# Side-chain substitutions in a minibinder against an HPt domain-containing protein

The target is an HPt domain-containing protein from Bacteroidota.

Target sequence: MNADGKMTYIDLTNLKAISRDDSARMHKYLVQFEHLIPERTHQLEKALTDQNRLRIRQILHKMSPQLQFFGIQNIMVTVQRLEFEYETMSLLELEQLVNEIIVKLQGALFEVSEYIRLHFK

Starting binder sequence: MKFSELVEKYLDAKDDDDELFTEILDSLLINDDDDAENLIDEFIDIAKKKGSPNAKQLLRILQ

A model of the two together, with the target as the first chain:
Amino acid sequence: MNADGKMTYIDLTNLKAISRDDSARMHKYLVQFEHLIPERTHQLEKALTDQNRLRIRQILHKMSPQLQFFGIQNIMVTVQRLEFEYETMSLLELEQLVNEIIVKLQGALFEVSEYIRLHFK
Amino acid sequence: MKFSELVEKYLDAKDDDDELFTEILDSLLINDDDDAENLIDEFIDIAKKKGSPNAKQLLRILQ
């Protein structure tokens, strides 16, 4: 969270819209994100270590609803590139893009946890 | 109910059915349903063709 309290990694506009401003629904989806993201981050790290390019694509594709609805800053461009080019990009570039995604997921996780703490506890 | 059945029922409903819409959201955001992933592109195409209010709502969650 930056000095003026604005979220750096997430934008909840879409999540609020599809939740139709129902706070219980918002809370449910935020809590699920908080539980899911550490597992997906670990799976991405392992798949990268194993150089399992198909597995990386599968993990990212499975996360698409979370990535979209939590408005993670510029993540969809990186994800789309991986989904399109995962078989042919260099290992160096693959590592750079996957690590960029992991950094964004970790930042998003922190901001979701803070949002829950401030609005639902 | 399967993700495909939920989506088809929602698209065919005359009114916005919040219960069906919520079940679709839960399938995407909570249940992490593998069948949903495999069918998303197909249902995007179907919803674009329909153009109904329910189809537009569905496109907001599938795209």

All structures and effects on binding described here are computed predictions, not laboratory measurements.

## 1. p.Leu29Arg and p.Ile30Val

The mutant carrying p.Leu29Arg and p.Ile30Val ranks far worse than the starting design, which remains the incumbent. Leu29, in binder helix 2, originally rests against target Tyr29, Pro65 and Phe69, while the adjoining loop's Ile30 meets target Lys28, Tyr29 and Gln32. The mutant cannot be placed reliably, but arginine's charge plausibly suits this nonpolar patch poorly.

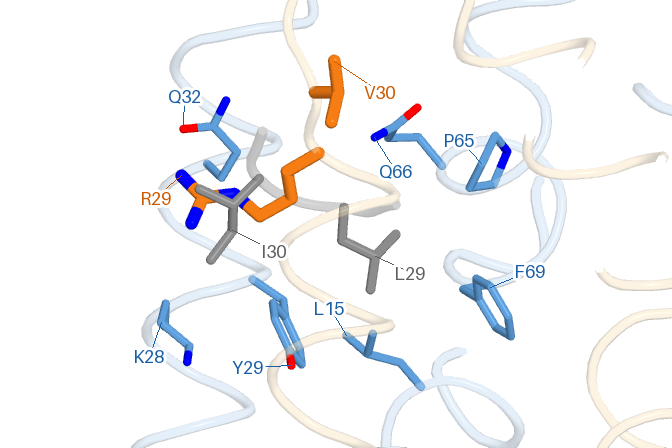
Substitutions p.Leu29Arg and p.Ile30Val are overlaid on the earlier pose near target Tyr29 and Phe69, with old side chains gray, new ones orange and target residues blue. Each close-up shows one of several predicted models, with close polar atoms joined by dashes; only those that persist from model to model count as bonds in the text.

## 2. p.Asp18Trp and p.Leu25Glu

With p.Asp18Trp and p.Leu25Glu, predicted binding is reduced. In the incumbent's helix 2, Asp18 forms salt bridges with target Arg20 and Arg25, and Leu25 lies against target Ile18 and Tyr29. The new pose is uncertain; removing a paired charge and charging a hydrophobic contact could both be costly.

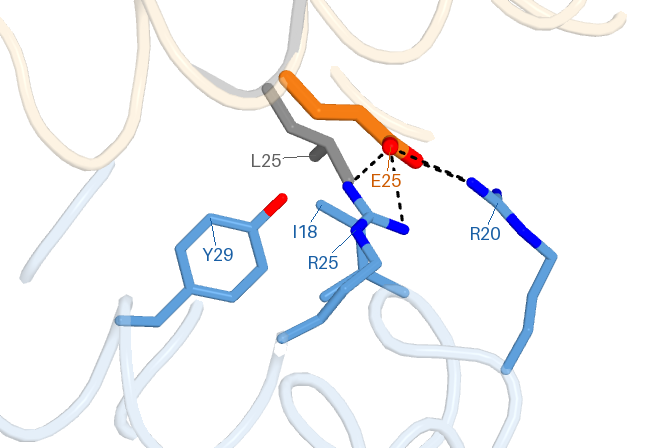
Substitution p.Leu25Glu is shown with target Ile18, Arg20, Arg25 and Tyr29.

## 3. p.Leu29Met and p.Ile40Ala

Combining p.Leu29Met and p.Ile40Ala gives a mutant that is expected to be a much stronger binder, and it becomes the incumbent. Met29 keeps leucine's contacts with target Tyr29 and Phe69 and its backbone hydrogen bond to target Gln66, while exchanging target Pro65 for Phe70. Its flexible, nonpolar chain may fit this aromatic cluster better.

In binder helix 3, Ile40 has no consistent target contact and Ala40 only grazes target Pro65, although a smaller residue could let the binder settle differently. Binder Leu25 also gains target Phe69, and binder Asn31 and Asp33 gain hydrogen bonds to target Lys62, while binder Ile30 loses its earlier contacts. Neither substitution can be credited alone.

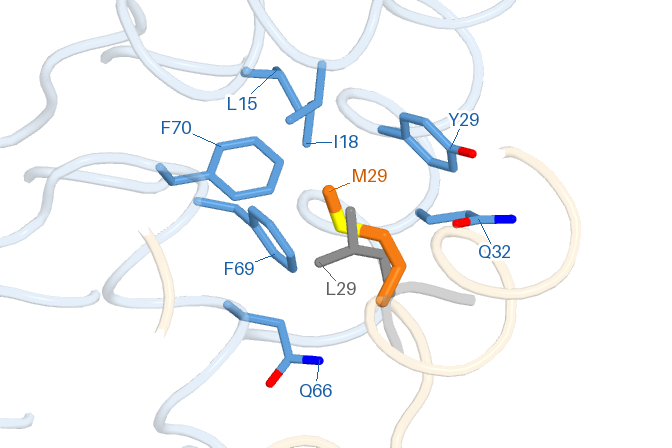
Substitution p.Leu29Met is shown among target Tyr29, Gln66, Phe69 and Phe70.

## 4. p.Asp34Leu and p.Ile61Phe

Predicted binding is greatly reduced by p.Asp34Leu with p.Ile61Phe. Leucine cannot keep the salt bridge between binder loop residue Asp34 and target Lys62, and the loop's hydrogen bonds to that lysine also disappear. In binder helix 4, Phe61 retains target Asn14 and Phe69 but trades Gln68 for Ile18. The loosened loop is a likely contributor.

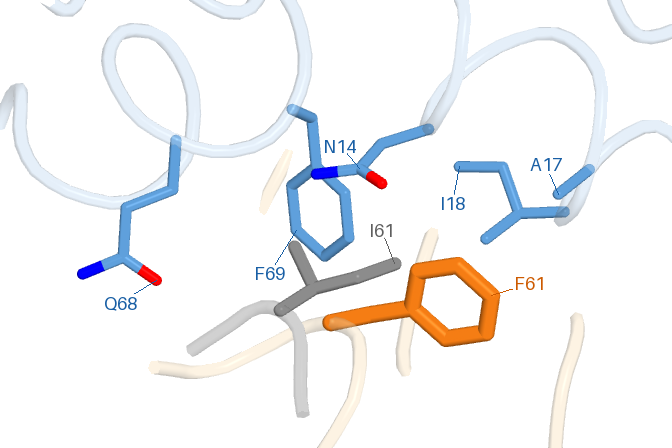
Substitution p.Ile61Phe appears beside target Asn14, Ile18, Gln68 and Phe69.

## 5. p.Phe21Val and p.Ala36Glu

The p.Phe21Val and p.Ala36Glu mutant is predicted to bind far worse. Phe21, in binder helix 2, covers target Ile18 and Arg20, whereas valine, apparently too short, only brushes Arg20. In the binder loop, Glu36 replaces an uninvolved alanine and scarcely reaches target Lys62. Binder Asp16 and Asp34 also lose their respective salt bridges to target Arg20 and Lys62.

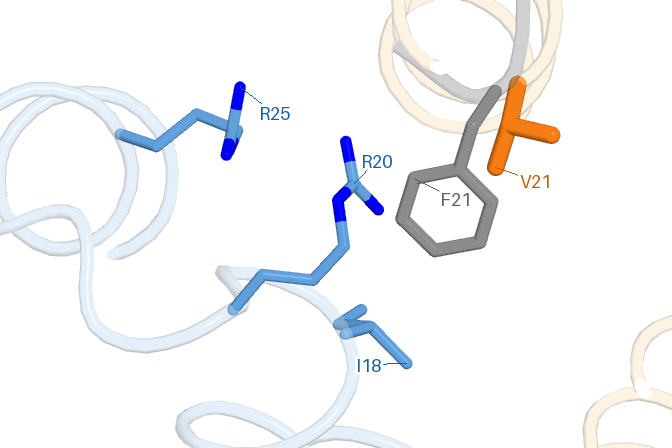
Substitution p.Phe21Val is drawn with target Ile18, Arg20 and Arg25.

## 6. p.Thr22Glu and p.Ile30Tyr

With p.Thr22Glu and p.Ile30Tyr, predicted binding is improved, and both pass into the new incumbent. Where Thr22 of binder helix 2 hydrogen-bonds to target Arg25, Glu22 lies along that arginine and forms salt bridges with it and target Lys28. These attractions may outweigh repulsion from nearby target Asp22. Binder position 30 makes only marginal contact before and after, so the glutamate is the likelier cause, though it is not tested alone.

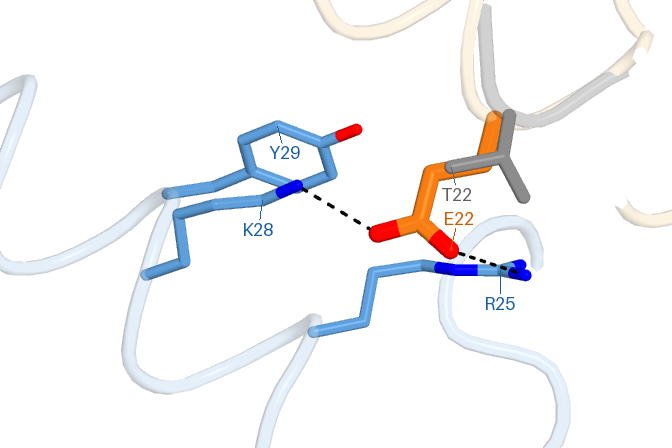
Substitution p.Thr22Glu is shown with target Arg25, Lys28 and Tyr29.

## 7. p.Asp33Leu and p.Ile61Val

Pairing p.Asp33Leu with p.Ile61Val yields a mutant that ranks far worse. The binder loop loses its backbone hydrogen bond from position 33 to target Lys62. Val61, one carbon smaller than isoleucine, keeps target Phe69 but not Asn14 or Gln68, and binder Leu62 loses its backbone hydrogen bond to that glutamine.

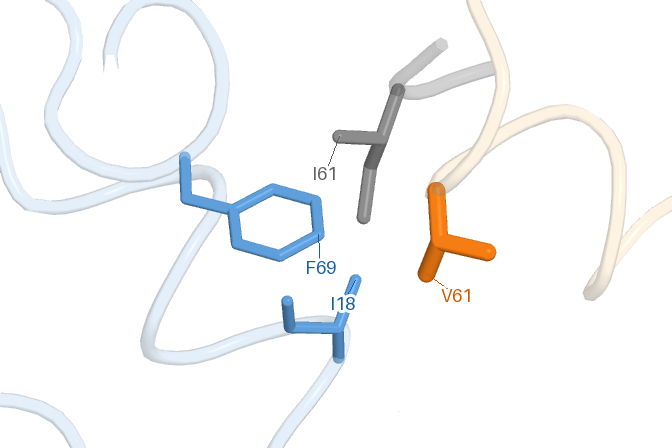
Substitution p.Ile61Val appears near target Ile18 and Phe69, with the old binder overlaid on the new pose.

## 8. p.Asn38Gln and p.Ile61Tyr

A much weaker binder is expected from p.Asn38Gln with p.Ile61Tyr. Lengthening binder loop residue 38 removes its contact with target His61. Tyr61 adds target Ala17 and Ile18 but gives up Gln68, and binder Gln57 loses its hydrogen bond to target Arg20. The ring may disturb the seating of helix 4 despite its wider reach.

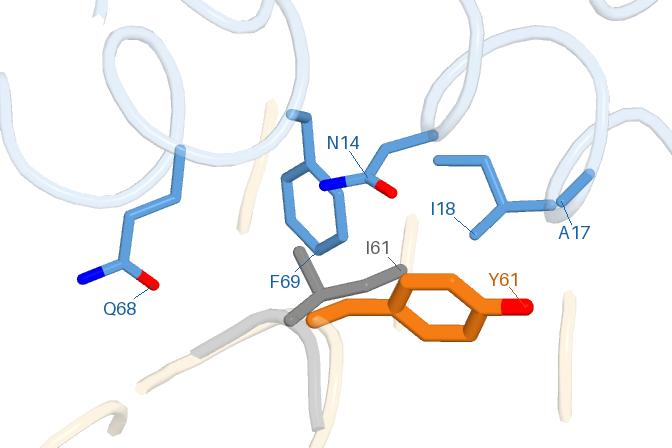
Substitution p.Ile61Tyr is drawn with target Asn14, Ala17, Ile18, Gln68 and Phe69.

## 9. p.Glu22Trp and p.Asp26Ser

Together, p.Glu22Trp and p.Asp26Ser sharply reduce predicted binding. Trp22 lies against target Ile18, Ser19 and Arg25 but cannot form glutamate's salt bridges. One helical turn along, Ser26 loses aspartate's salt bridge to target Lys28 and its hydrogen bonding to target Tyr29. Added bulk seems a poor replacement for charge pairing.

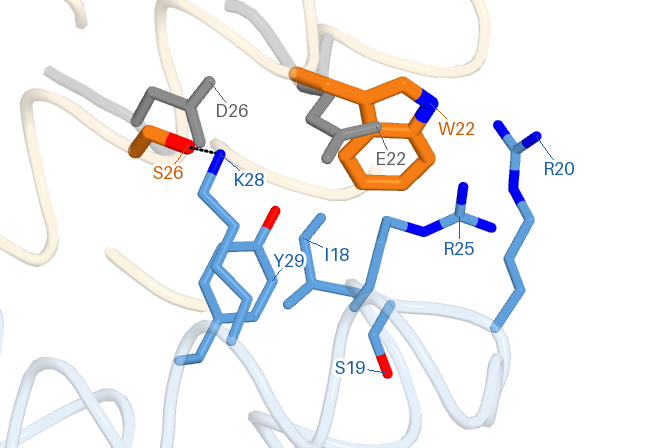
Substitutions p.Glu22Trp and p.Asp26Ser appear with target Ile18, Arg25, Lys28 and Tyr29.

## 10. p.Asn38His and p.Gln57Trp

The mutant with p.Asn38His and p.Gln57Trp is predicted to bind worse. Gln57, in binder helix 4, touches target Ile18 and hydrogen-bonds to target Arg20 and the Ala17 backbone; tryptophan merely rests on that alanine. In the binder loop, His38 keeps little of asparagine's contact with target His61. New contacts from binder Glu37 to target Gln58 and His61 apparently do not compensate.

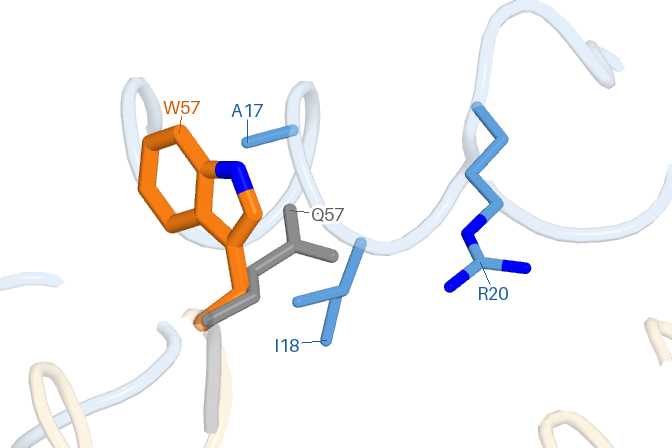
Substitution p.Gln57Trp is shown beside target Ala17, Ile18 and Arg20.

## 11. p.Asp18Trp and p.Asp41His

Carrying p.Asp18Trp and p.Asp41His, this mutant ranks far below the incumbent. Trp18 still meets target Arg20 and Arg25 but without salt bridges, and binder Glu22 also loses target Arg25. Position 41, in binder helix 3, goes from marginal contact to none that persists, so the lost charge pairs are the more plausible explanation.

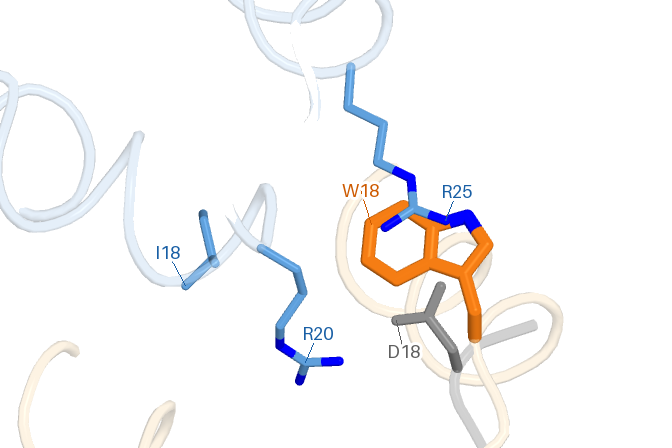
Substitution p.Asp18Trp is drawn with target Ile18, Arg20 and Arg25.

## 12. p.Asp18Phe and p.Leu62His

For p.Asp18Phe with p.Leu62His, predicted binding is greatly reduced. Like tryptophan, Phe18 replaces the salt bridges to target Arg20 and Arg25 with packing, and binder Glu22 again loses target Arg25, suggesting that this site prefers an acid. In binder helix 4, His62 engages target Gln68 but gives up leucine's contact with target Phe69.

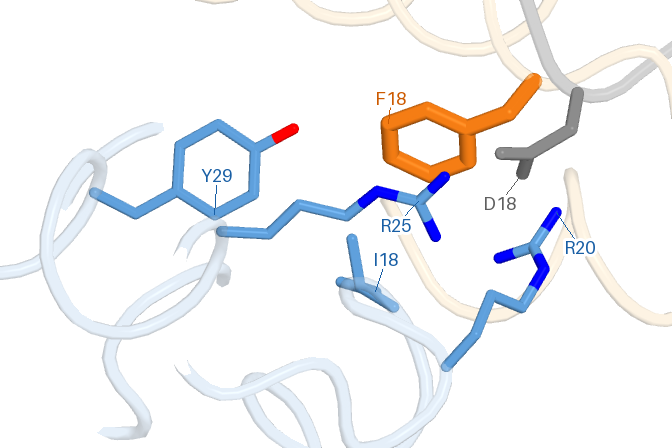
Substitution p.Asp18Phe appears with target Ile18, Arg20, Arg25 and Tyr29.

## 13. p.Leu28Lys and p.Asn31Thr

The p.Leu28Lys and p.Asn31Thr mutant is expected to be a much weaker binder. In the incumbent, Leu28 of helix 2 touches target Phe69 and its backbone hydrogen-bonds to target Gln66, while the loop backbone at Asn31 bonds to target Arg40 and Lys62. No dependable pose emerges, so a penalty for placing charge beside the aromatic ring remains conjecture.

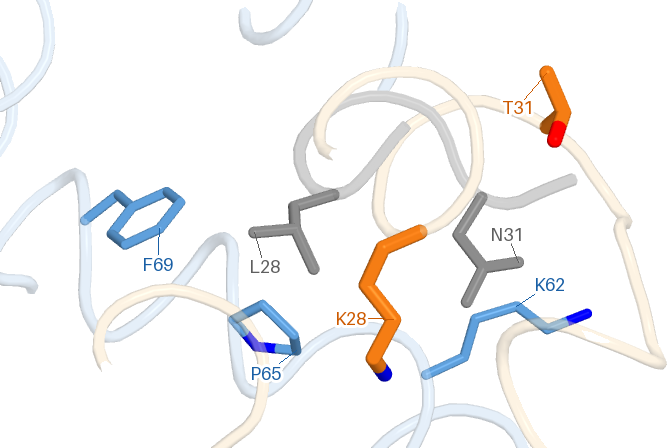
Substitutions p.Leu28Lys and p.Asn31Thr are shown with target Lys62, Pro65 and Phe69.

## 14. p.Glu22Ala and p.Leu58Phe

With p.Glu22Ala and p.Leu58Phe, the design ranks worse. Alanine removes the salt bridges to target Arg25 and Lys28, and binder position 58, in helix 4, shifts from target Phe69 to Ile18. The result fits a useful role for the binder's glutamate, although either substitution could be responsible.

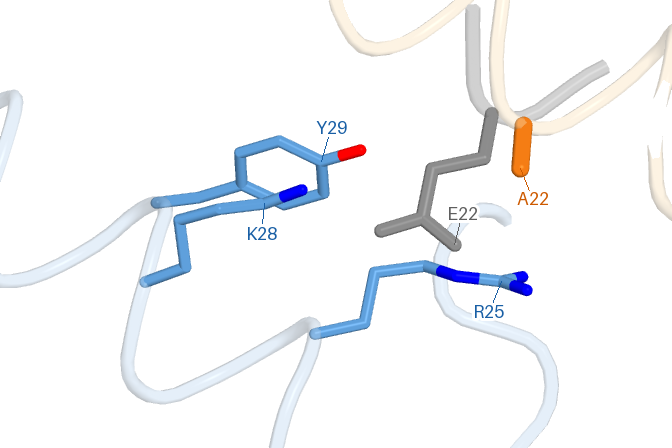
Substitution p.Glu22Ala is drawn beside target Arg25, Lys28 and Tyr29.

## 15. p.Leu25Asp and p.Ile61Trp

Substitutions p.Leu25Asp and p.Ile61Trp produce a mutant predicted to bind far worse. The incumbent's Leu25 sits among target Ile18, Tyr29 and Phe69, and its Ile61 shares that phenylalanine. The mutant's placement is unresolved, but burying a carboxylate and accommodating a large indole could each be unfavorable.

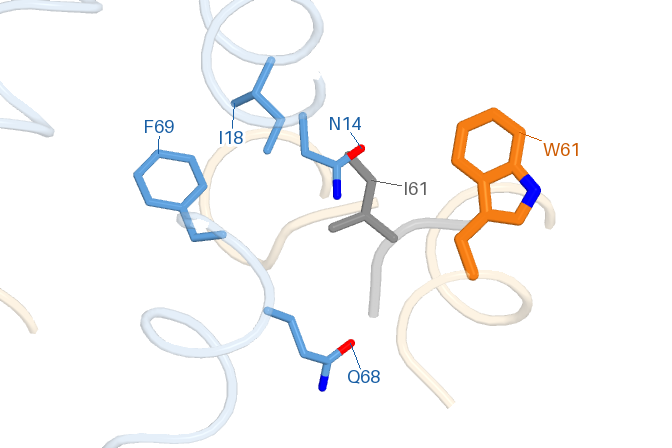
Substitution p.Ile61Trp appears with target Asn14, Ile18, Gln68 and Phe69.

## 16. p.Leu58Ile and p.Ile61Leu

Exchanging isomers through p.Leu58Ile and p.Ile61Leu reduces predicted binding. Ile58 loses leucine's contact with target Phe69, while Leu61 keeps target Asn14 and Phe69 but moves from Gln68 to Ile18. Binder Leu62 also loses its backbone hydrogen bond to target Gln68. Since size is conserved, side-chain branching probably matters here.

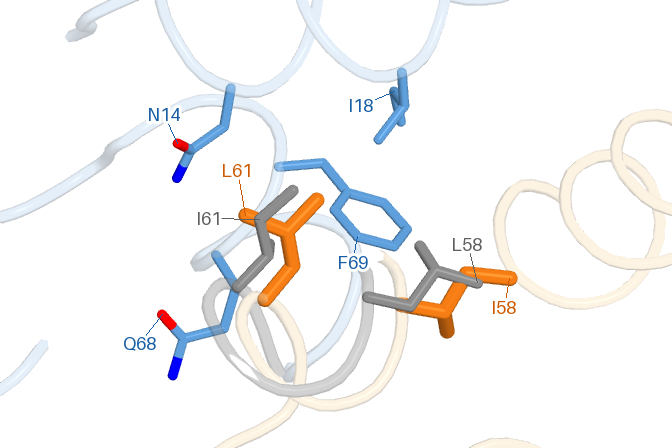
Substitutions p.Leu58Ile and p.Ile61Leu are drawn with target Asn14, Ile18, Gln68 and Phe69.

## 17. p.Ile61Gln and p.Leu62Val

The combination of p.Ile61Gln and p.Leu62Val ranks far worse. Neither new residue holds a consistent contact, whereas the original pair covers target Asn14, Gln68 and Phe69. Binder Asp34 also loses its salt bridge to target Lys62. A polar side chain beside a shortened one may release this end of helix 4.

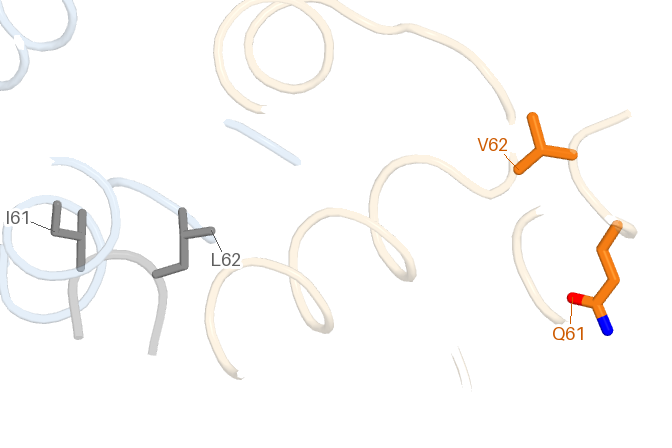
Substitutions p.Ile61Gln and p.Leu62Val are shown with the old binder overlaid on the new pose and no target residue near enough to draw.

## The best design and what the predictions favor

Mutant 6 is the best overall. It carries p.Thr22Glu, p.Leu29Met, p.Ile30Tyr and p.Ile40Ala, has a confidently modelled interface, and is predicted to bind far better than the starting design.

Final binder sequence: MKFSELVEKYLDAKDDDDELFEEILDSLMYNDDDDAENLADEFIDIAKKKGSPNAKQLLRILQ

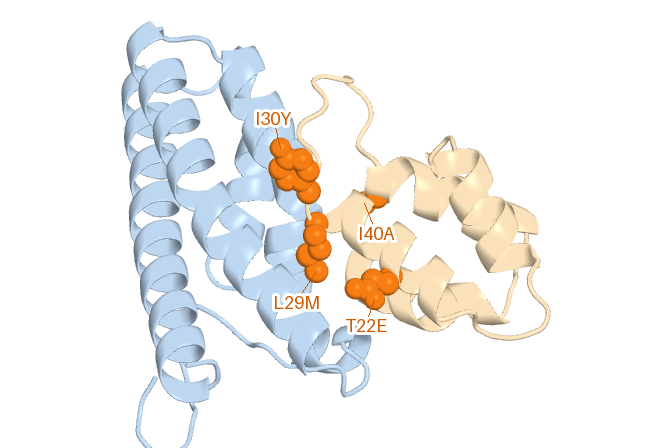
The final complex shows the target in pale blue and the binder in pale orange, with side chains that differ from the start as orange spheres.

Because the substitutions come in pairs, preferences at single positions are inferences. The predictions favor a hydrophobic center, with binder Phe21, Leu25, Leu28 and Met29 covering the patch formed by target Ile18, Tyr29 and Phe69. Binder Leu58, Ile61 and Leu62 add aliphatic contacts around the same phenylalanine, and binder Gln57 supplies hydrogen bonds nearby.

Around this center, the predictions favor acids facing the target's basic residues: binder Asp16, Asp18, Glu22 and Asp26 toward target Arg20, Arg25 and Lys28, and the binder loop from Asp32 to Asp34 toward target Arg40 and Lys62. They disfavor charge at binder positions 25, 28 and 29, aromatic rings in place of the acids at 18 and 22, and a small residue at 21. Binder position 61 appears best left as isoleucine, since every mutant that alters its size, branching or polarity ranks worse.